# Side-chain replacements in a minibinder against an Asgard GTP-binding protein

The target was a GTP-binding protein from the Asgard group.

Target sequence: MSYKILEFNIAIVGPRDAGKTKLFPEIRDKKKTEREVILSEVESDVHLKLQRIHTPFDKDSIDFSEFDGIIGVYDATSIDTYEELKESLLSIKHEMEKKPLFIVGNKLNPGEPCATENTVTTDIGYNKVIFCMSEYKSRKEFEIRLRWFAADLVRRLER

Starting binder sequence: MSELKEQIRKFIRKVYELSDELDEPEFIAVRAAADKLLIARDEGGLSEEGREEIIEALEEALEKTDFVNEELKNFLEEFLEILKAL

Every structure described here, and every rise, fall or lack of change in affinity, was computed rather than measured.

## Round 1: I12Y and D35E

The replacements I12Y and D35E lowered predicted affinity, leaving the starting design as the incumbent. Binder Ile12, on helix 1, had rested against target Glu41 and Trp148, while Asp35, on helix 2, formed a salt bridge with target Arg145 and a hydrogen bond to Trp148. The variant could not be placed reliably, so its contacts were unknown, but either larger side chain may have fitted poorly beside the tryptophan.

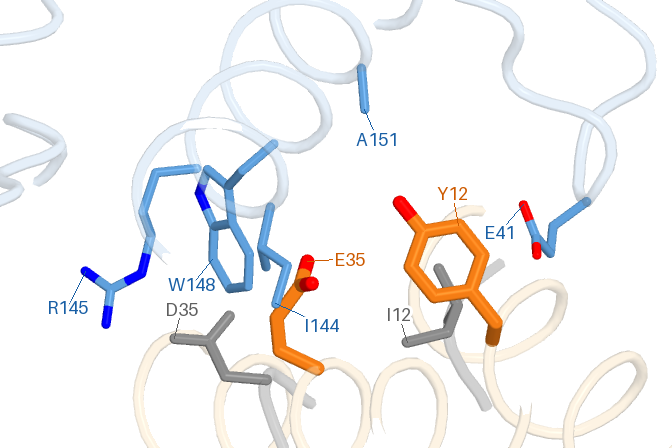
I12Y and D35E near target Glu41, Arg145 and Trp148, with old side chains in gray, new ones in orange and target residues in blue. Each close-up shows one of several predicted models, with close polar atoms joined by dashes; the text follows the consensus of the predictions, so the two can differ.

## Round 2: I12A and A34Y

Predicted affinity fell with I12A and A34Y. Binder Ile12 and Ala34 had both touched target Trp148, from different helices. No dependable complex emerged, but shrinking the first could have left a gap, and enlarging the second could have crowded the indole ring.

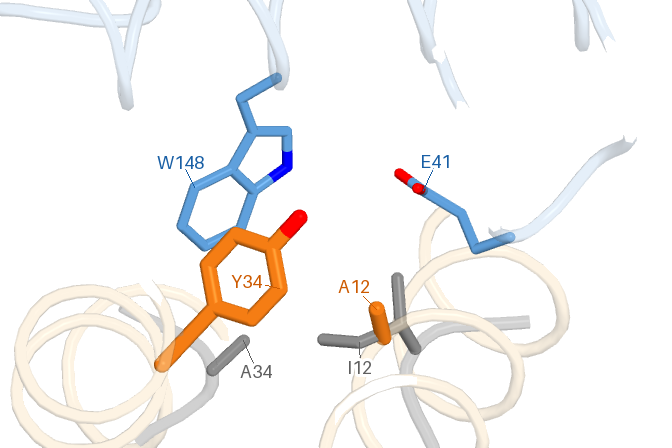
I12A and A34Y beside target Glu41 and Trp148.

## Round 3: Y16F and D20S

Combining Y16F with D20S reduced predicted affinity. Binder Tyr16 had lain against target Val42, Trp148 and Ala151, its backbone hydrogen-bonded to Arg155, and binder Asp20 had paired with that same arginine. Losing the salt bridge to a small, neutral serine was a plausible cost, although the new binding mode was too uncertain to check.

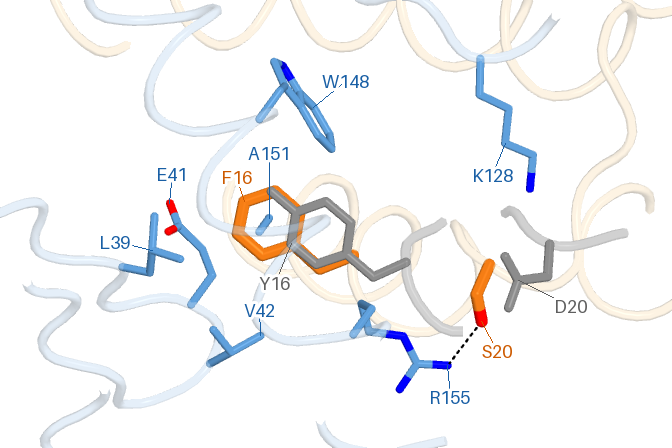
Y16F and D20S among target residues including Val42, Trp148, Ala151 and Arg155.

## Round 4: Y16Q and I39V

With Y16Q and I39V, predicted affinity dropped. Binder Ile39 had only grazed target Ile144, whereas the Tyr16 ring had covered a largely nonpolar patch, which a flexible, polar glutamine might cover less well. The variant had no trustworthy placement, and the two effects could not be separated.

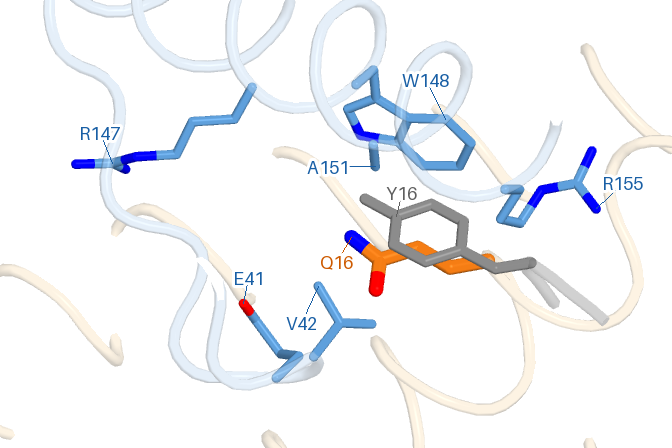
Y16Q with target Val42, Trp148, Ala151 and Arg155.

## Round 5: I39M and E56A

I39M and E56A left predicted affinity about the same and were not carried forward. Binder Met39 made fuller contact with target Ile144 than isoleucine had, but binder Phe27 lost touch with target Lys128, possibly offsetting the gain. Position 56, on binder helix 3, had no persistent target contact as either glutamate or alanine.

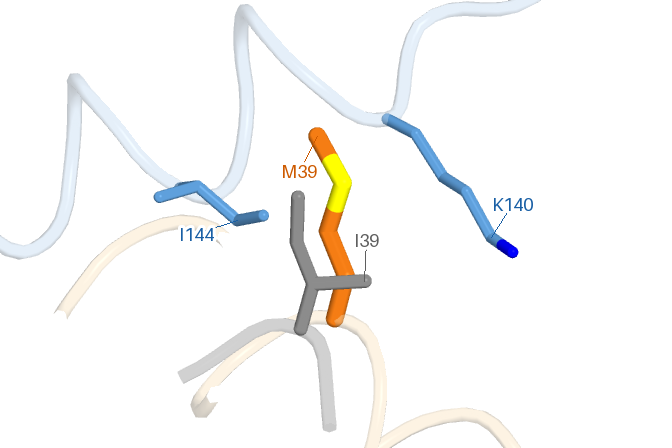
I39M next to target Lys140 and Ile144.

## Round 6: R13M and R31F

Predicted affinity declined when R13M and R31F were introduced. Binder Arg13 had hydrogen-bonded to the backbone of target Glu41, a role that a methionine side chain cannot fill. Binder Arg31 had leaned on target Trp148, close to the similarly charged Arg145. Any relief of that repulsion was apparently insufficient, and the new contacts could not be established.

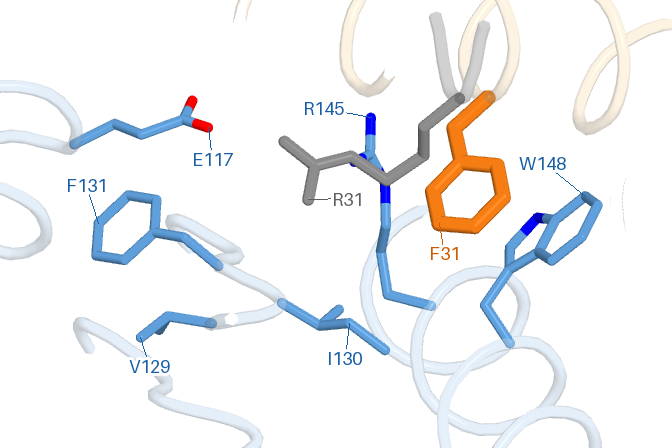
R31F near target Glu117, Ile130, Arg145 and Trp148.

## Round 7: F27D and R41Q

The pair F27D and R41Q brought a fall in predicted affinity. Binder Phe27 had lain against target Lys128, and binder Arg41 had formed a salt bridge with target Glu41, despite sitting near target Arg147. Aspartate could in principle pair with the lysine, but no reliable structure supported this. Losing the ring, the salt bridge or both may have been responsible.

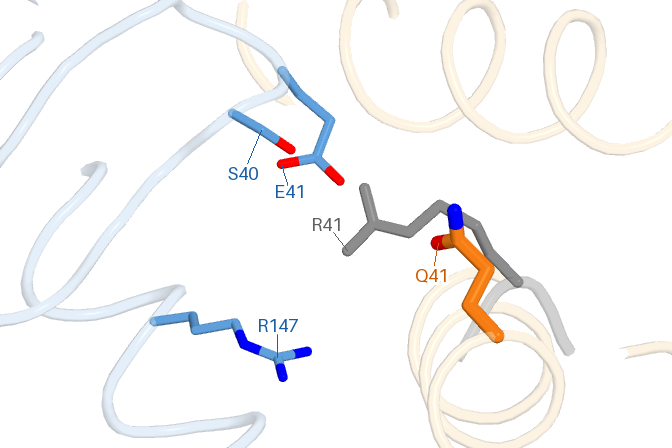
Binder R41Q with target Ser40, Glu41 and Arg147.

## Round 8: F27V and R31M

F27V together with R31M lowered predicted affinity. Both new side chains were hydrophobic but smaller than the originals, which had touched target Lys128 and Trp148, respectively. Their shorter reach may have loosened helix 2 from the target, though the variant's position remained unresolved.

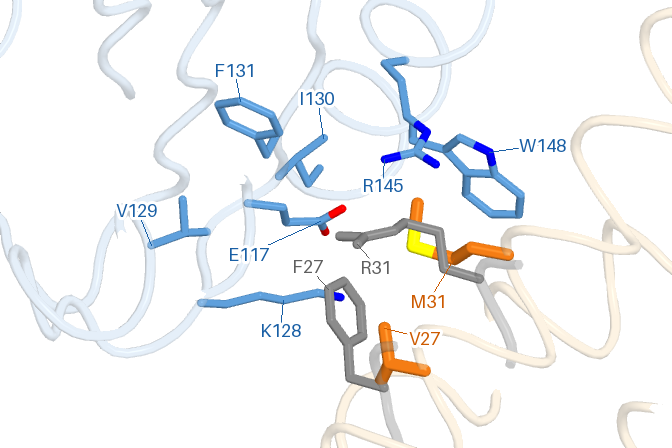
F27V and R31M near target Lys128, Ile130, Arg145 and Trp148.

## Round 9: Y16H and R41F

Predicted affinity went down with Y16H and R41F. Histidine offered a smaller, more polar ring where binder Tyr16 had met target Val42, Trp148 and Ala151, and phenylalanine could not reproduce the salt bridge to target Glu41. Without a credible model of the complex, either change remained a possible cause.

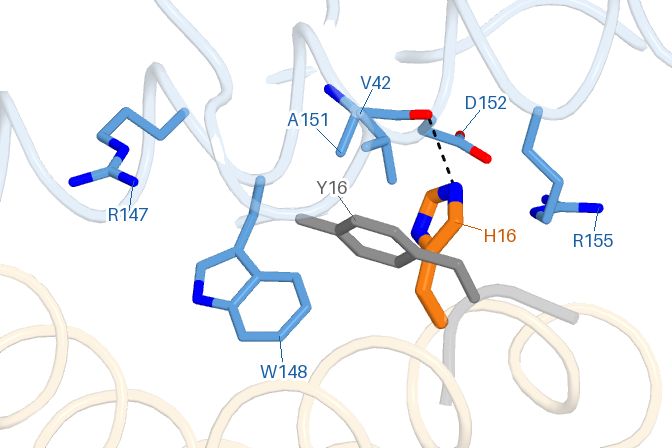
Y16H alongside target Val42, Trp148, Ala151 and Asp152.

## Round 10: I12R and R41H

Introducing I12R and R41H decreased predicted affinity. Binder Ile12 and Arg41 had both contacted target Glu41, so in principle the new arginine could have taken over the charge pairing. No well-defined arrangement showed this, and a long, charged side chain may have been a poor substitute for isoleucine against target Trp148.

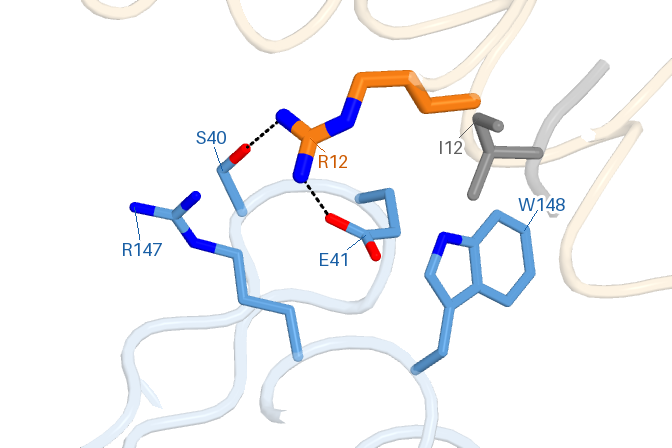
I12R with target Ser40, Glu41, Arg147 and Trp148.

## Round 11: R31I and I39W

After R31I and I39W, predicted affinity fell, and the starting design remained the incumbent. A short, branched isoleucine may have missed the contact that binder Arg31 made with target Trp148, while tryptophan may have been too bulky near target Ile144. The modelled placement was too doubtful to confirm either idea.

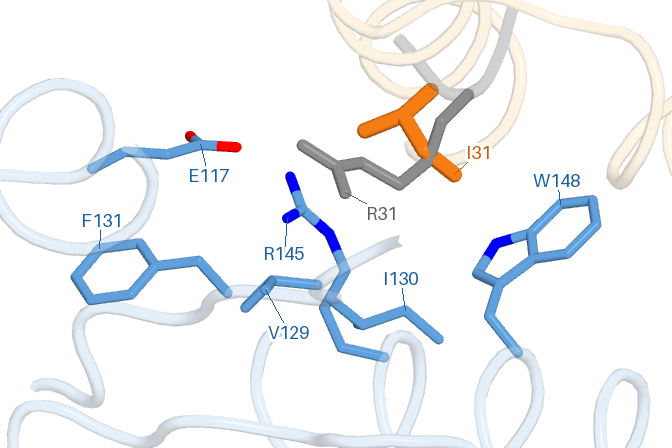
R31I beside target Glu117, Phe131, Arg145 and Trp148.

## Round 12: E24Q and L38M

Predicted affinity rose with E24Q and L38M, and this variant became the incumbent. Binder Glu24 had only brushed target Thr121, whereas Gln24 settled against it and hydrogen-bonded to the backbone of target Val129. Unlike a carboxylate, an amide can donate a hydrogen bond, which may have suited this strand.

Binder Met38 kept the contacts that leucine had made with target Ile144 and Trp148. Elsewhere on helix 2, Phe27 gained contact with target Ile130, and Ile28 with target Glu117. The contacts changed more at position 24 than at 38, but neither replacement was tested alone.

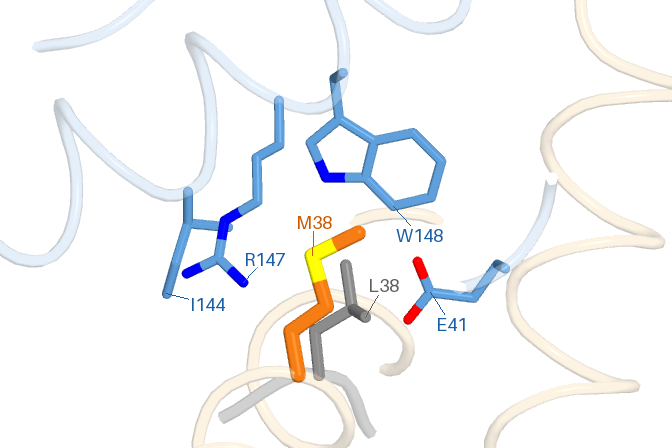
L38M with target Glu41, Ile144, Arg147 and Trp148.

## Round 13: Y16F and D20Y

Y16F and D20Y raised predicted affinity sharply, and both were carried into the new incumbent. Binder Asp20 had formed salt bridges with target Arg155 and Arg159. Tyr20 instead lay against target Pro100, Asp152, Arg155 and Arg156, hydrogen-bonding to the backbone of Lys98 and, through its own backbone, to Asp152. A broad ring with a polar tip plausibly suited this surface between a target loop and helix.

At binder position 16, the ring kept target Ala151 but exchanged Glu41, Val42 and Trp148 for Leu39 and Arg147. Binder Ser19 gave up a hydrogen bond to target Arg155, gained one to Lys128 and met Trp148, while the backbone of binder Glu17 engaged Arg155. Y16F had accompanied a fall in round 3, suggesting that its partner at position 20, or the replacements adopted since, mattered.

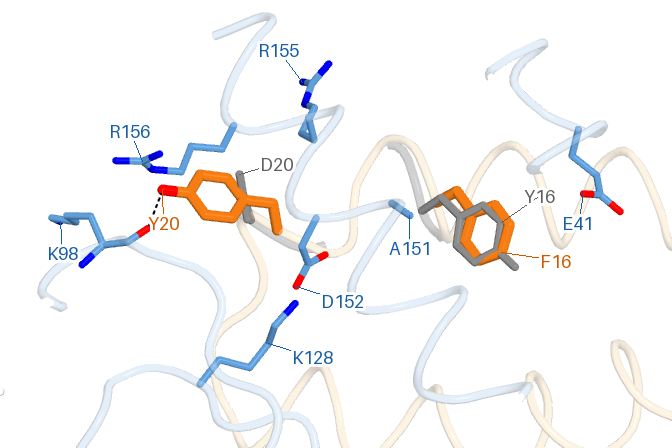
Y16F and D20Y near target Lys98, Ala151, Asp152, Arg155 and Arg156, with the old binder laid onto the new pose.

## Round 14: V15L and S19A

Predicted affinity fell steeply with V15L and S19A, and the incumbent was retained. Although larger than valine, binder Leu15 kept only a marginal contact with target Trp148. Binder Ala19 still touched that ring but lacked the serine's hydrogen bonds to target Lys128 and Asp152. Binder Phe16 also left target Leu39 and Arg147 for Glu41 and Trp148, suggesting that helix 1 had slipped toward its earlier seating.

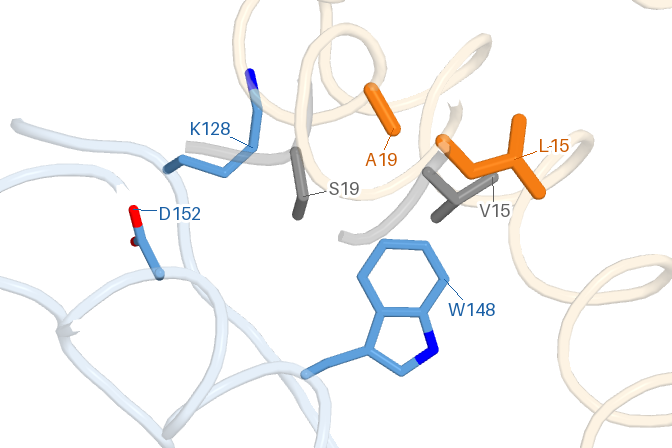
V15L and S19A beside target Lys128, Trp148 and Asp152.

## Round 15: I39E and E43D

I39E and E43D produced a large drop in predicted affinity. In the incumbent, binder Ile39 rested on target Ile144 and binder Glu43 paired with target Lys140. The new Glu39 took over that salt bridge, while the shorter Asp43 scarcely reached the lysine. The charge pair had thus merely moved and a nonpolar contact had gone, which may account for part of the decline.

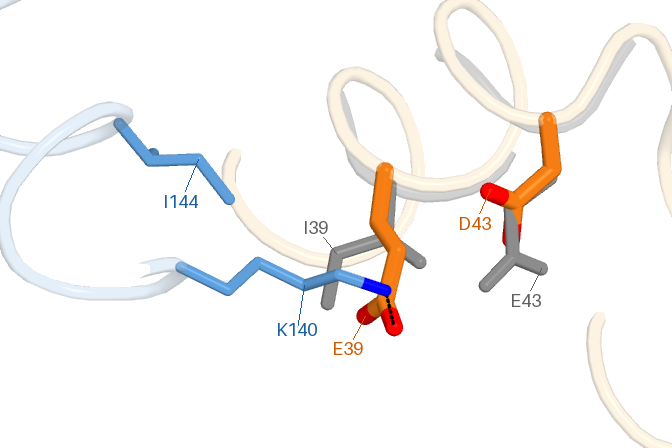
I39E and E43D with target Lys140 and Ile144.

## Round 16: S19W and D42E

With S19W and D42E, predicted affinity fell far below the incumbent's. Binder Trp19 spread across target Lys128, Ile130, Trp148 and Asp152 and kept a hydrogen bond to Asp152, but lost the serine's side-chain bond to Lys128. Binder Glu42 preserved the aspartate's salt bridge with target Arg147. These contacts did not readily explain so large a fall, although the loss of binder Phe16 from target Leu39 and Arg147 hinted that added bulk had displaced helix 1.

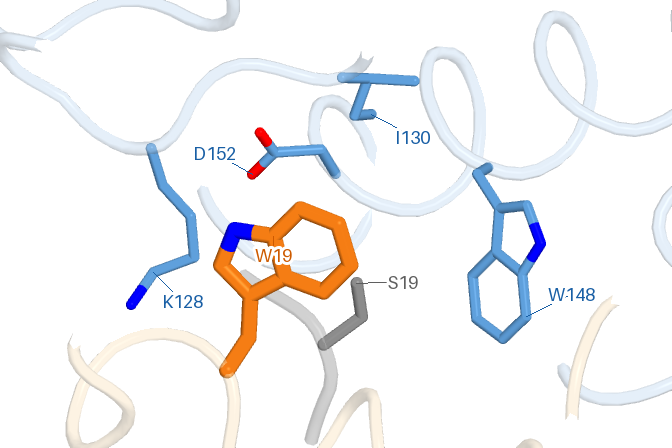
S19W among target Lys128, Ile130, Trp148 and Asp152.

## Round 17: L22A and F27N

The replacements L22A and F27N cut predicted affinity substantially. Binder position 22, in a loop, only skimmed target Asn127 and Lys128 both before and after. Binder Phe27, however, had spanned target Lys128, Ile130 and Trp148, and Asn27 made no lasting contact, so loss of the ring was the likelier cause. Binder Phe16 again parted from target Leu39 and Arg147.

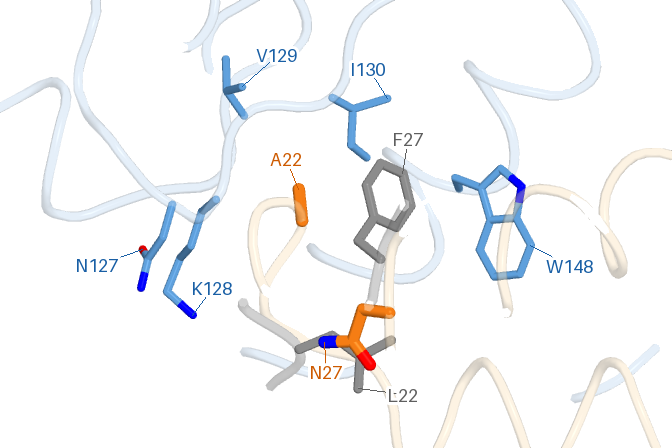
L22A and F27N near target Asn127, Lys128, Ile130 and Trp148.

## Round 18: Y20S and I28Q

Predicted affinity dropped sharply with Y20S and I28Q, so the incumbent stood. Binder Ser20 lost the tyrosine's packing and hydrogen bonds, keeping only faint contact with target Lys128, Asp152 and Arg155. Binder position 28 hardly engaged the target with either side chain. The contacts therefore pointed to the missing tyrosine, consistent with round 3, which had also combined Phe16 with Ser20.

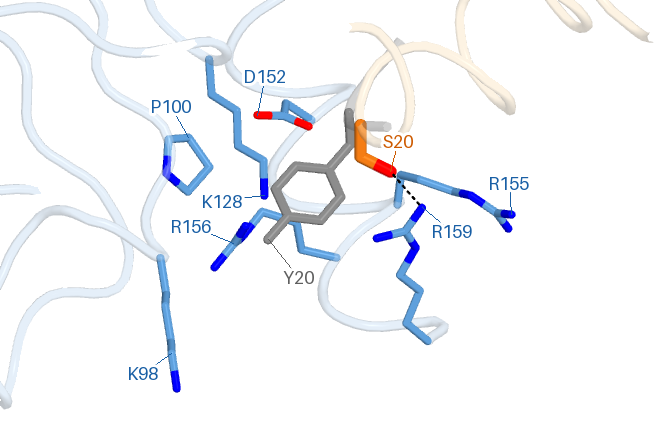
Y20S with target Lys98, Pro100, Asp152, Arg155 and Arg156.

## The resulting design

The best design was the incumbent from round 13, which carried Y16F, D20Y, E24Q and L38M. Its predicted affinity was far above that of the start, and its interface was modelled with confidence.

Final binder sequence: MSELKEQIRKFIRKVFELSYELDQPEFIAVRAAADKLMIARDEGGLSEEGREEIIEALEEALEKTDFVNEELKNFLEEFLEILKAL

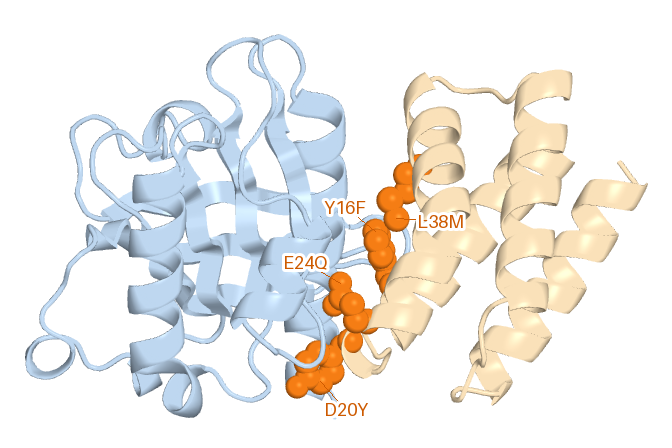
The whole final complex, with the target in pale blue, the binder in pale orange and side chains that differ from the start as orange spheres.

## What the predictions favored

Because all replacements came in pairs, preferences at single positions were inferences. The predictions favored nonpolar cover for target Trp148 and Ile144, supplied by binder Val15, Phe27, Ala34, Met38 and Ile39. On binder helix 1, they favored Phe16 against target Leu39, Arg147 and Ala151, a small hydrogen-bonding Ser19 between target Lys128 and Asp152, and a large, polar-tipped Tyr20 reaching target Lys98 and Pro100. A neutral amide at binder position 24 appeared to suit the backbone of target Val129. Complementary charges completed the interface, with binder Asp35, Arg41, Asp42 and Glu43 facing target Arg145, Glu41, Arg147 and Lys140, respectively.

The predictions disfavored variants with serine at binder position 20, alanine or tryptophan at 19, glutamine or histidine at 16, or a nonaromatic residue at 27. Predicted affinity also fell whenever binder Ile12, Arg31 or Arg41 was replaced, and when the salt bridge to target Lys140 moved at the expense of contact with Ile144. Extra bulk accompanied a large gain at binder position 20 but a large loss at neighbouring 19, so the predictions favored a big ring only where the target appeared to have room for it.